# Designing a minibinder against a SipL SPOCS domain-containing protein

The site on this SipL SPOCS domain-containing protein from Kurthia zopfii mixes oily and polar chemistry. Helices present F94, F95, L114 and I118 along with the charged R91 and E115, while loops add F123, W126 and backbone groups available for hydrogen bonding. A binder has to cover the nonpolar surface without stranding the polar groups among it. Every structure and effect reported here comes from computational prediction, not measurement.

Target sequence: MKVERSSLEIPAHIHTNIELEKEMHIPIGKILKAVTCTFNSEILLIIVPLDKIISLSKCEKLDGDFEIIGDFEVIEEIFNSTSTTKIYLDRSLFFQPEYYVLDWHVRMVRLVLLEEIIQSINFNAWVDFTE

Starting binder: DEEILREIKRLRRAARAVGPSGLQELFQEVMATIRVVLRHIQAAPRSDKKELEKFKDLLDMLFEILALVKRKMAEDKARRAAGGGPAPN

Computed backbone of the complex, before any changes:
């Protein structure tokens, strides 16, 4: 089921995820992030909760060259994207029914159900890359 | 658990056989079963690793089925955009 949820504006005095958690009561473990990686020179996006870290030991077991580029925000363009970028959902997402999509550039936050993430993001597979 | 696995096997057979007119309904059935499994994972104690692994295995099966259904839906959309009608079963 596709359900559009209201976006909330982030007040101008809030500048960090820690401040967001304290003042808007948005737990950092419920915020989505995208970890940009390369595998054999191909760019991958791994969607994980903000408080999770990509496990180098799990990724070193991959047969190929794997590199972590950095953490980036998950923005609305990832939902319904027709891009050829490979997107993976990490299994750590299974444990919560909902997540926040946070866009600091436009200062907006939106609550998204996990089933909406599964339905709307054109992802390639689930992975088990976090610790 | 046994009932969910039976439903997953039914959905897998349906996904292999489904024609264009049945794709949207089957997609919704797959999503409904995914939601059931997710609720079990989310309700289970984090310390019960055996039960959590069982439900994660079921979810893996469902994601394979979902990928097949999504692929067939994309192929049907592309065929319709090229001016073709629904493919016969």
């Amino acid at each position: 089921m596709k359900v559009e949820r209201s976006s909330l504006e982030i007040p101008a005095h809030i500048h960090t995820n820690i401040e967001l958690e304290k003042e808007m009561h948005i737990p950092i473990g419920k915020i989505l992030k995208a970890v940009t990686c390369t595998f054999n020179s191909e760019i991958l996006l791994i969607i994980v909760p903000l408080d999770k870290i990509i496990s180098l030991s799990k990724c070193e077991k991959l047969d190929g060259d794997f590199e972590i580029i950095g953490d980036f925000e998950v923005i609305e363009e990832i939902f319904n994207s027709t891009s050829t970028t490979k997107i993976y959902l990490d299994r750590s997402l299974f444990f919560q029914p909902e997540y926040y999509v946070l866009d600091w550039h436009v200062r907006m936050v939106r609550l998204v159900l996990l089933e909406e993430i599964i339905q709307s993001i054109n992802f390639n597979a689930w992975v088990d890359f976090t610790e | 658990d046994e009932e969910i696995l039976r439903e997953i096997k039914r959905l897998r057979r349906a996904a292999r056989a489904v024609g264009p007119s049945g794709l949207q309904e089957l997609f919704q059935e797959v999503m409904a079963t995914i939601r059931v499994v997710l609720r079990h994972i989310q309700a289970a104690p984090r310390s019960d690793k055996k039960e959590l692994e069982k439900f994660k295995d079921l979810l893996d099966m469902l994601f394979e089925i979902l990928a097949l259904v999504k692929r067939k839906m994309a192929e049907d959309k592309a065929r319709r955009a090229a001016g073709g009608g629904p493919a016969p079963n």

The 89-residue binder meets the site mainly through its second and third helices. All mutations are in the binder, and any residue numbered 91 or higher belongs to the target. Each variant is compared with the current lead, which at first is the starting design.

## M31L

Binder M31, on helix 2, rests against target E115 and I118. Under M31L, predicted binding to the target is worse. The variant has no reliable placement, so its contacts cannot be read. Leucine is also hydrophobic, but it is shorter and branched, and may lack the reach and flexibility that methionine uses here.

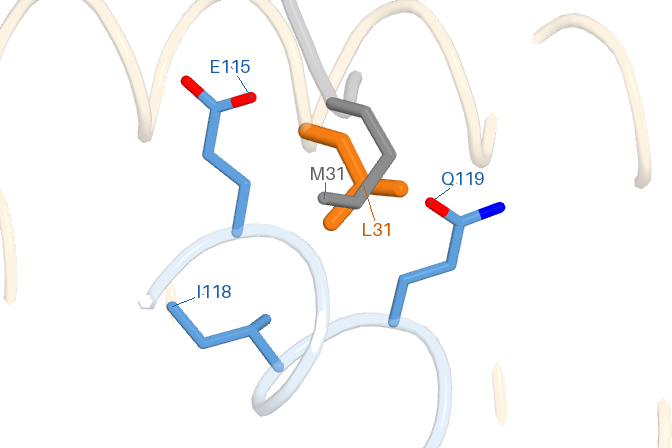
M31L near target E115, I118 and Q119, with the old side chain gray, the new one orange and target residues blue. Here and below, any dashes link polar atoms that lie close in one sampled model; the discussion ignores those that don't recur across predictions.

## D60N

Binder D60, on helix 3, only grazes target R91. Variant D60N shows essentially no change in predicted affinity. The asparagine lies against target W126 and hydrogen-bonds to it. That new contact brings no net benefit, perhaps because it comes at the price of a negative charge near the arginine. The mutation is not kept.

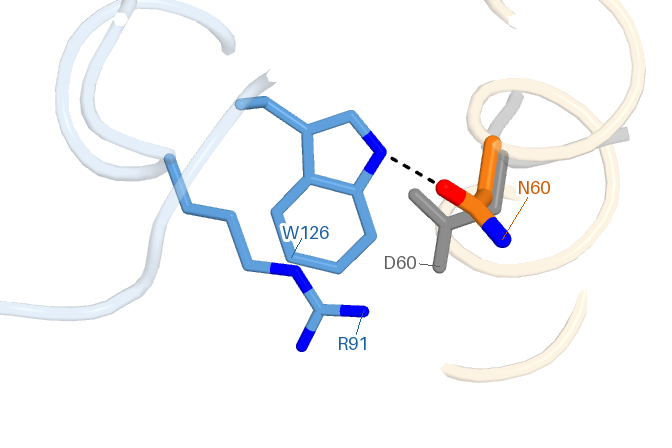
D60N with target R91 and W126.

## I41V

Binder I41, on helix 2, contacts the target's neighboring phenylalanines F94 and F95. I41V on the binder leaves modelled binding about level with the current lead. Valine still reaches both rings, which suggests that the extra methyl group of isoleucine contributes little. The lead keeps I41.

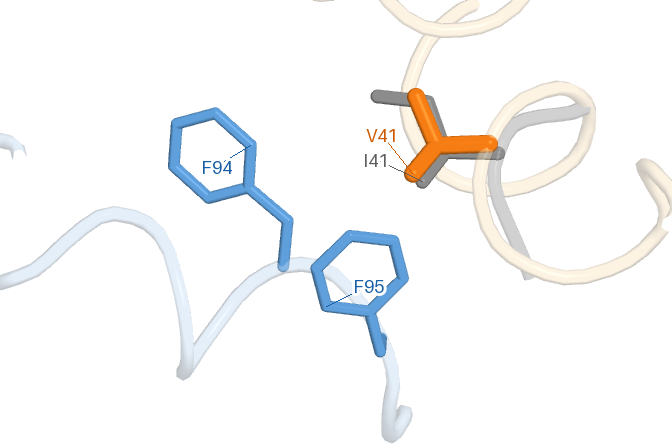
I41V with target F94 and F95.

## R46K

Binder R46 sits in the loop between helices 2 and 3 and brushes target F95. The prediction is that R46K leaves binding much as it was. Lysine settles more fully against F95, but both residues offer a long chain with a positive tip, and they seem interchangeable here. R46 stays.

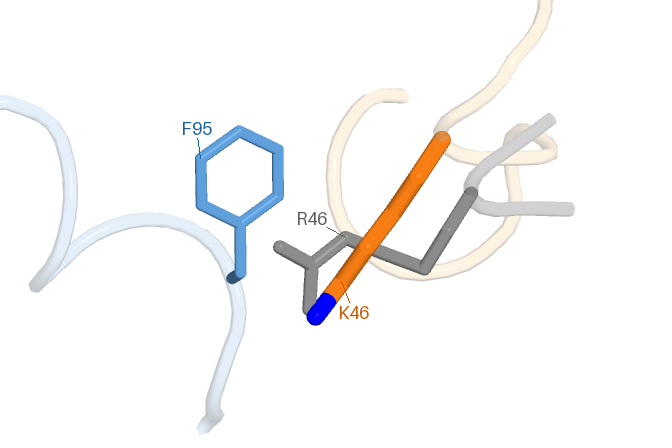
R46K with target F95.

## Q28R

Binder Q28, on helix 2, has no lasting contact with the target. Where Q28R is made, the binder's computed affinity is roughly preserved. Arginine finds no consistent partner either, so the added charge probably remains in solvent. It is not carried forward.

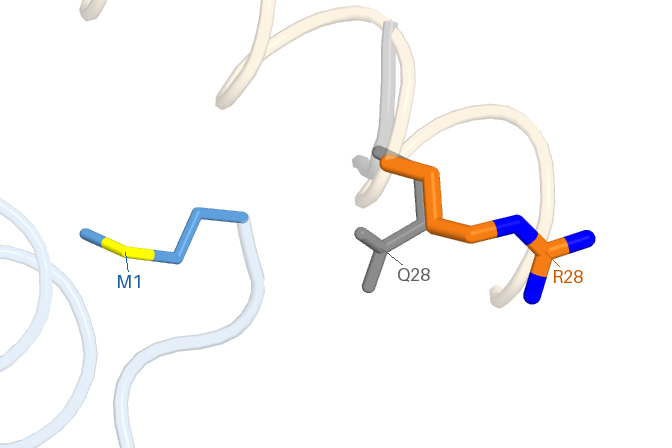
Q28R with the target's M1.

## Q42M

Binder Q42, on helix 2, hydrogen-bonds to the backbone of target F94 and Q96 and lies against F95, Q96 and P97. Under Q42M, predicted binding is far worse, and the complex no longer has a trustworthy arrangement. Methionine is similar in size, but it cannot reproduce the hydrogen bonds of an amide. The likely cost is a lost anchor where the target's helix gives way to a loop.

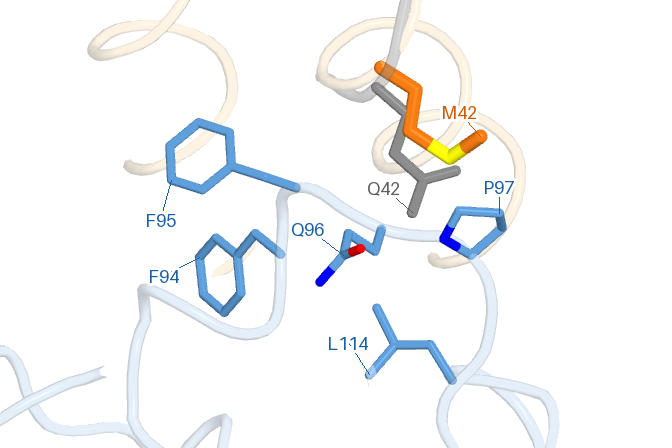
Q42M, laid onto the earlier design's pose, with target F94, F95, Q96, P97 and L114.

## M31Q

This variant replaces binder M31, the neighbor of target E115 and I118, with glutamine. Variant M31Q shows a large loss in predicted affinity, and its position on the target is uncertain. Glutamine has about the length of methionine but would bring a polar amide up to I118. Read with M31L, this suggests that both hydrophobic character and shape matter at position 31.

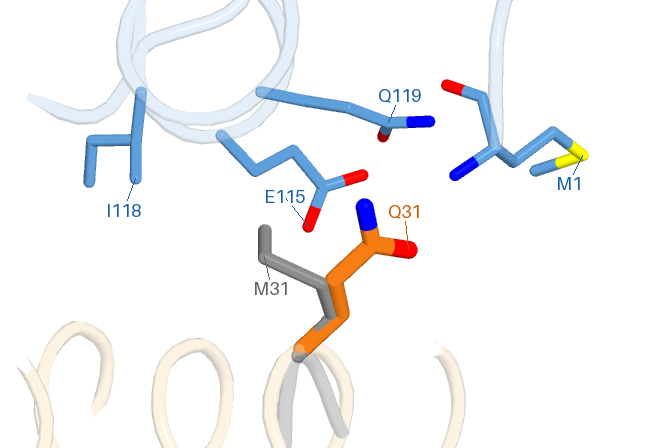
M31Q, laid onto the earlier design's pose, with target M1, E115, I118 and Q119.

## E53K

Binder E53, on helix 3, forms a salt bridge with target R91. E53K on the binder brings modelled binding down relative to the current lead. The lysine holds no regular contact with the target, and binder K56 loses its packing against R91 as well. Reversing the charge probably turns an attraction into repulsion, in a spot where K56 already crowds the arginine with positive charge.

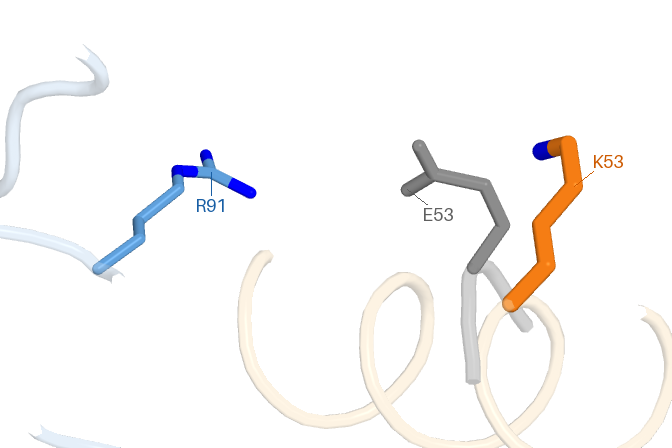
E53K with target R91.

## L66F

Binder L66, on helix 3, makes only glancing contact with target I118. L66F is expected to leave binding about unchanged. The ring reaches both I118 and F123, but binder K70 loses its hydrogen bond to the I118 backbone. The gain and loss may cancel, and the lead keeps L66.

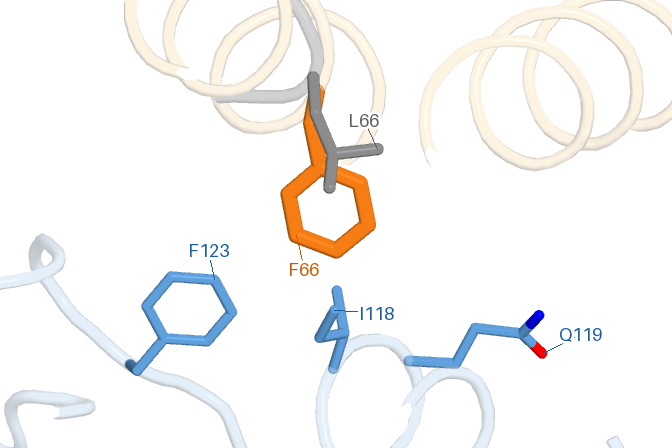
L66F with target I118, Q119 and F123.

## L26I

Binder L26, on helix 2, makes no persistent contact with the target. Where L26I is made, predicted affinity holds about steady. Isoleucine also stays clear of the interface, so this swap of isomers presumably has little to act on. It is not kept.

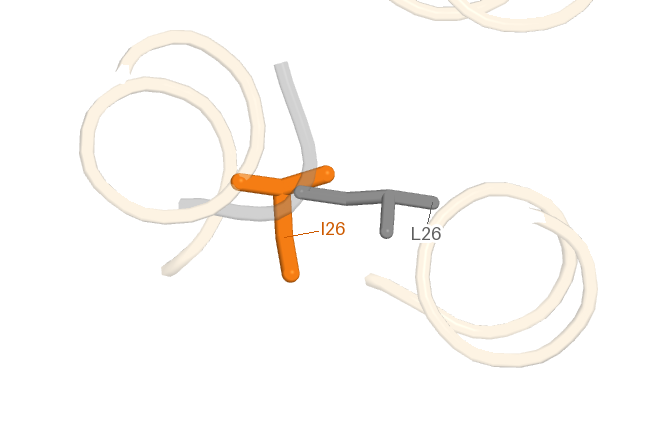
L26I, with no target residue close enough to be drawn.

## A67N

Binder A67, on helix 3, does not consistently reach the target. Under A67N, predicted binding is better, and this variant becomes the current lead. The asparagine lightly touches target F123 and N124, where an amide could suit the loop backbone.

Such slight contact hardly explains the gain alone. In the new lead, binder D60 also hydrogen-bonds to W126, F63 reaches F123, and K70 makes further backbone hydrogen bonds, so helix 3 may be seated better as a whole.

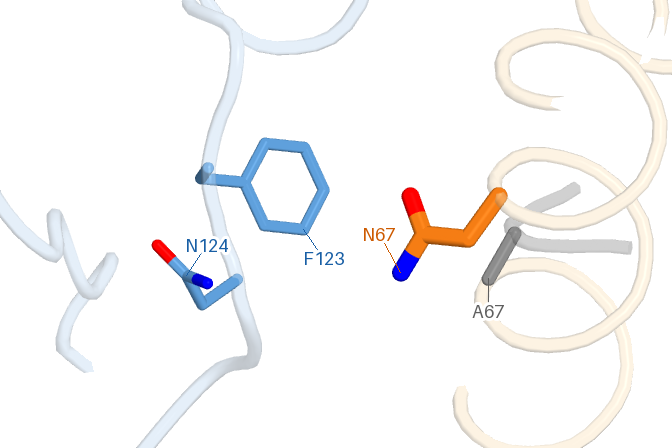
A67N with target F123 and N124.

## L59F

Binder L59, on helix 3, sits against target F94. Variant L59F shows a loss in predicted affinity. The new ring contacts F94 and I118, but binder F63 loses both of those partners and meets target A125 instead. Binder D60 also loses its hydrogen bond to W126. The extra bulk appears to displace neighbors that were already well placed.

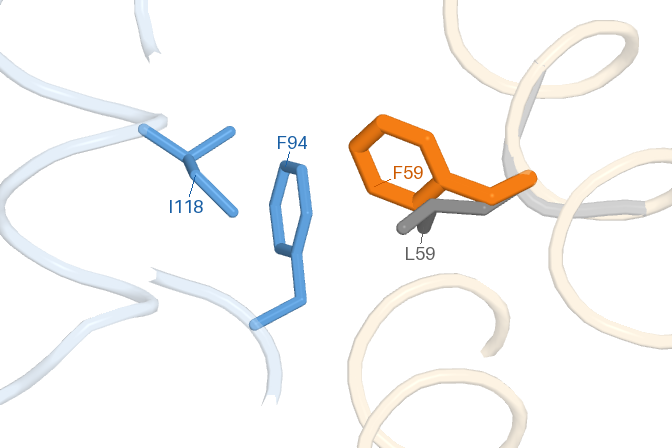
L59F with target F94 and I118.

## D60Y

In the current lead, binder D60 lies against target W126 and hydrogen-bonds to it. D60Y on the binder lowers computed binding compared with that lead. Tyrosine only skims W126, and the hydrogen bond is gone. Its hydroxyl probably sits too far from the helix to stand in for a short polar side chain.

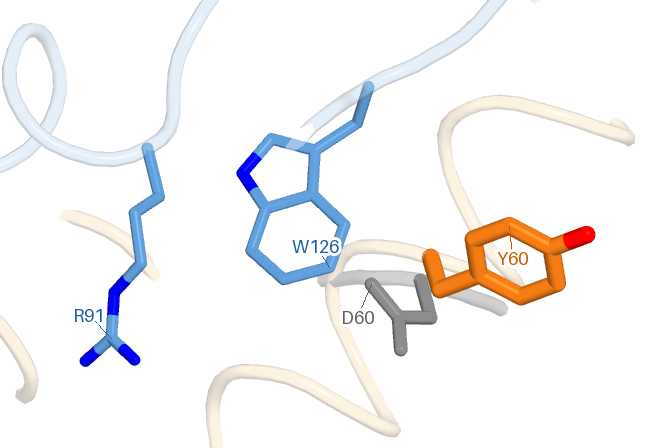
D60Y with target R91 and W126.

## L59K

Here lysine replaces binder L59, the hydrophobic partner of target F94. The prediction is that L59K greatly weakens binding, and no dependable bound arrangement emerges. A charged amine would likely be costly to bury beside F94, with target R91 nearby. Together with L59F, this points to a position that needs a nonpolar side chain of moderate size.

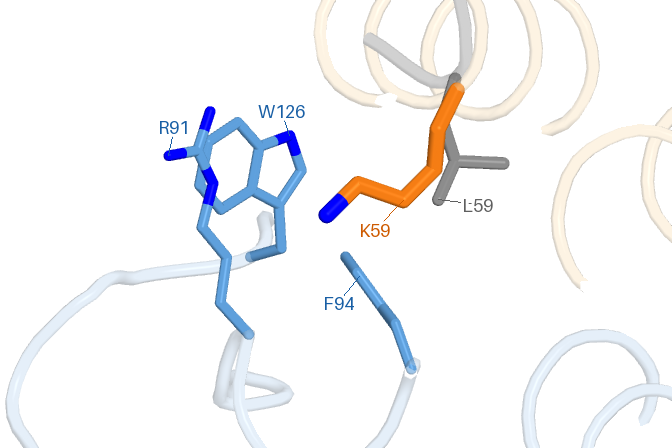
L59K, laid onto the earlier design's pose, with target R91, F94 and W126.

## K70R

Binder K70, on helix 3, hydrogen-bonds to the backbone of target I118, Q119 and I121, and rests against Q119. Where K70R is made, modelled affinity falls. Arginine keeps hydrogen bonds to the same residues but loses the packing against Q119. The contacts explain this only partly; lysine's compact tip may fit the cluster of backbone carbonyls better than a broad, flat guanidinium group.

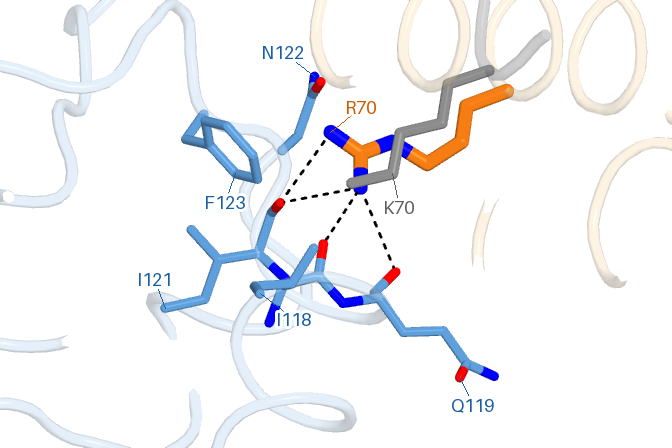
K70R with target I118, Q119, I121, N122 and F123.

## F63R

Binder F63, on helix 3, contacts target F94, I118, F123 and W126. Under F63R, predicted binding is worse. Arginine lies along F123, A125 and W126 and hydrogen-bonds to the N124 backbone, but leaves F94 and I118. Binder D60 trades its W126 contacts for a salt bridge with R91, and binder K56 gains contact with F94. These new interactions apparently cannot replace a ring that joins the target's helical and loop hydrophobic patches.

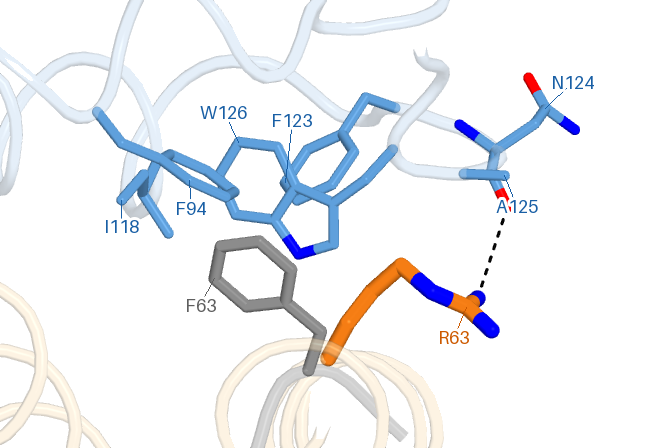
F63R with target F94, I118, F123, N124, A125 and W126.

## Q42M with N67 present

In the lead carrying N67, binder Q42 still hydrogen-bonds to the backbone of target F94 and Q96 and touches F95 and P97. Variant Q42M again shows a large loss in predicted affinity, with no convincing placement on the target. The same result in both backgrounds supports the inference that the amide is an anchor.

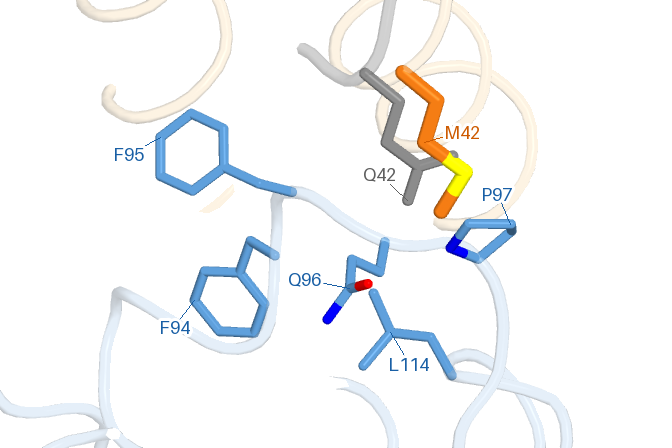
Q42M with target F94, F95, Q96, P97 and L114.

## D60S

Binder D60 has both a hydrogen bond and close packing with target W126. D60S on the binder raises predicted binding above the current lead, and the mutation is carried forward alongside N67. Serine keeps the hydrogen bond without the packing, so the contacts alone do not account for the gain. Since asparagine made little difference in the starting design and tyrosine did worse, losing the charge seems insufficient. A very small polar group may simply fit best beside the tryptophan.

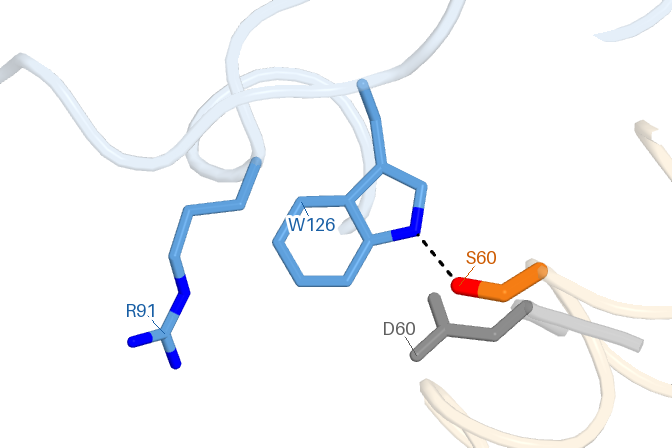
D60S with target R91 and W126.

## K56F

Binder K56, on helix 3, lies against target R91 and W126, with its positive charge close to that of the arginine. K56F is predicted to strengthen binding greatly, and it joins the lead. Phenylalanine contacts R91, F94, F95 and W126, while binder L38 gains contact with target I118. The mutation probably both relieves charge repulsion and fills an aromatic pocket, though this variant cannot separate the two effects.

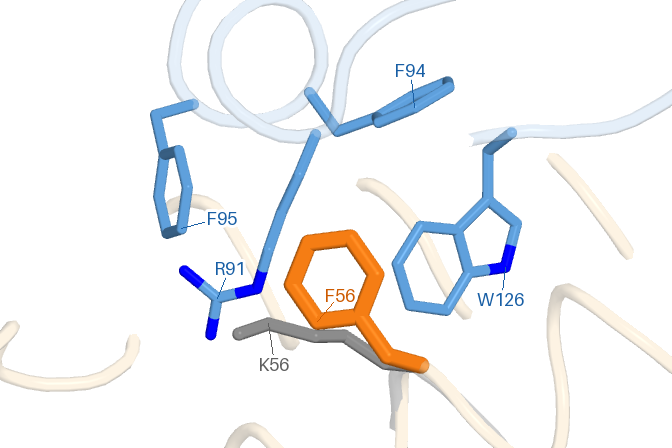
K56F with target R91, F94, F95 and W126.

## The resulting design

The best design overall carries K56F, D60S and A67N, all on helix 3. Its predicted binding is far better than that of the start, and its interface is modelled with confidence. In this complex, binder N67 hydrogen-bonds to the backbone of target F123 and N124.

Final binder: DEEILREIKRLRRAARAVGPSGLQELFQEVMATIRVVLRHIQAAPRSDKKELEKFFDLLSMLFEILNLVKRKMAEDKARRAAGGGPAPN

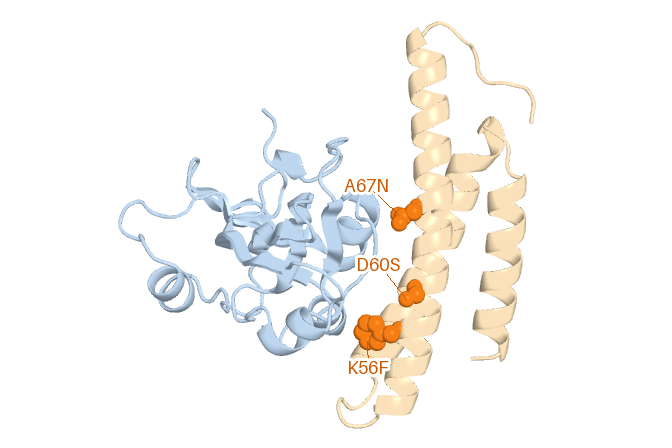
The whole final complex, with the target pale blue, the binder pale orange and the side chains that differ from the start as orange spheres.

## What this target wants

The predictions favor a fitted hydrophobic center. On the binder, that means phenylalanine at 56 among target R91, F94, F95 and W126, phenylalanine at 63 between the helical and loop patches, leucine at 59 against F94, and methionine at 31 over E115 and I118. Position 41 accepts isoleucine or valine. Binder F27, R35 and L38 also contribute contacts, but were not varied.

Around that center, the predictions favor polar side chains of the right reach. Binder Q42, N67 and K70 hydrogen-bond to the target's backbone, and a small serine at 60 meets W126.

They disfavor positive charge at 53 or 56 near target R91, charged or polar replacements at 31, 59 and 63, and loss of the amide at 42. Larger rings at 59 and 60 also fare worse, as do the seemingly conservative M31L and K70R. The mutations tried at 26, 28, 46 and 66 offer little predicted benefit.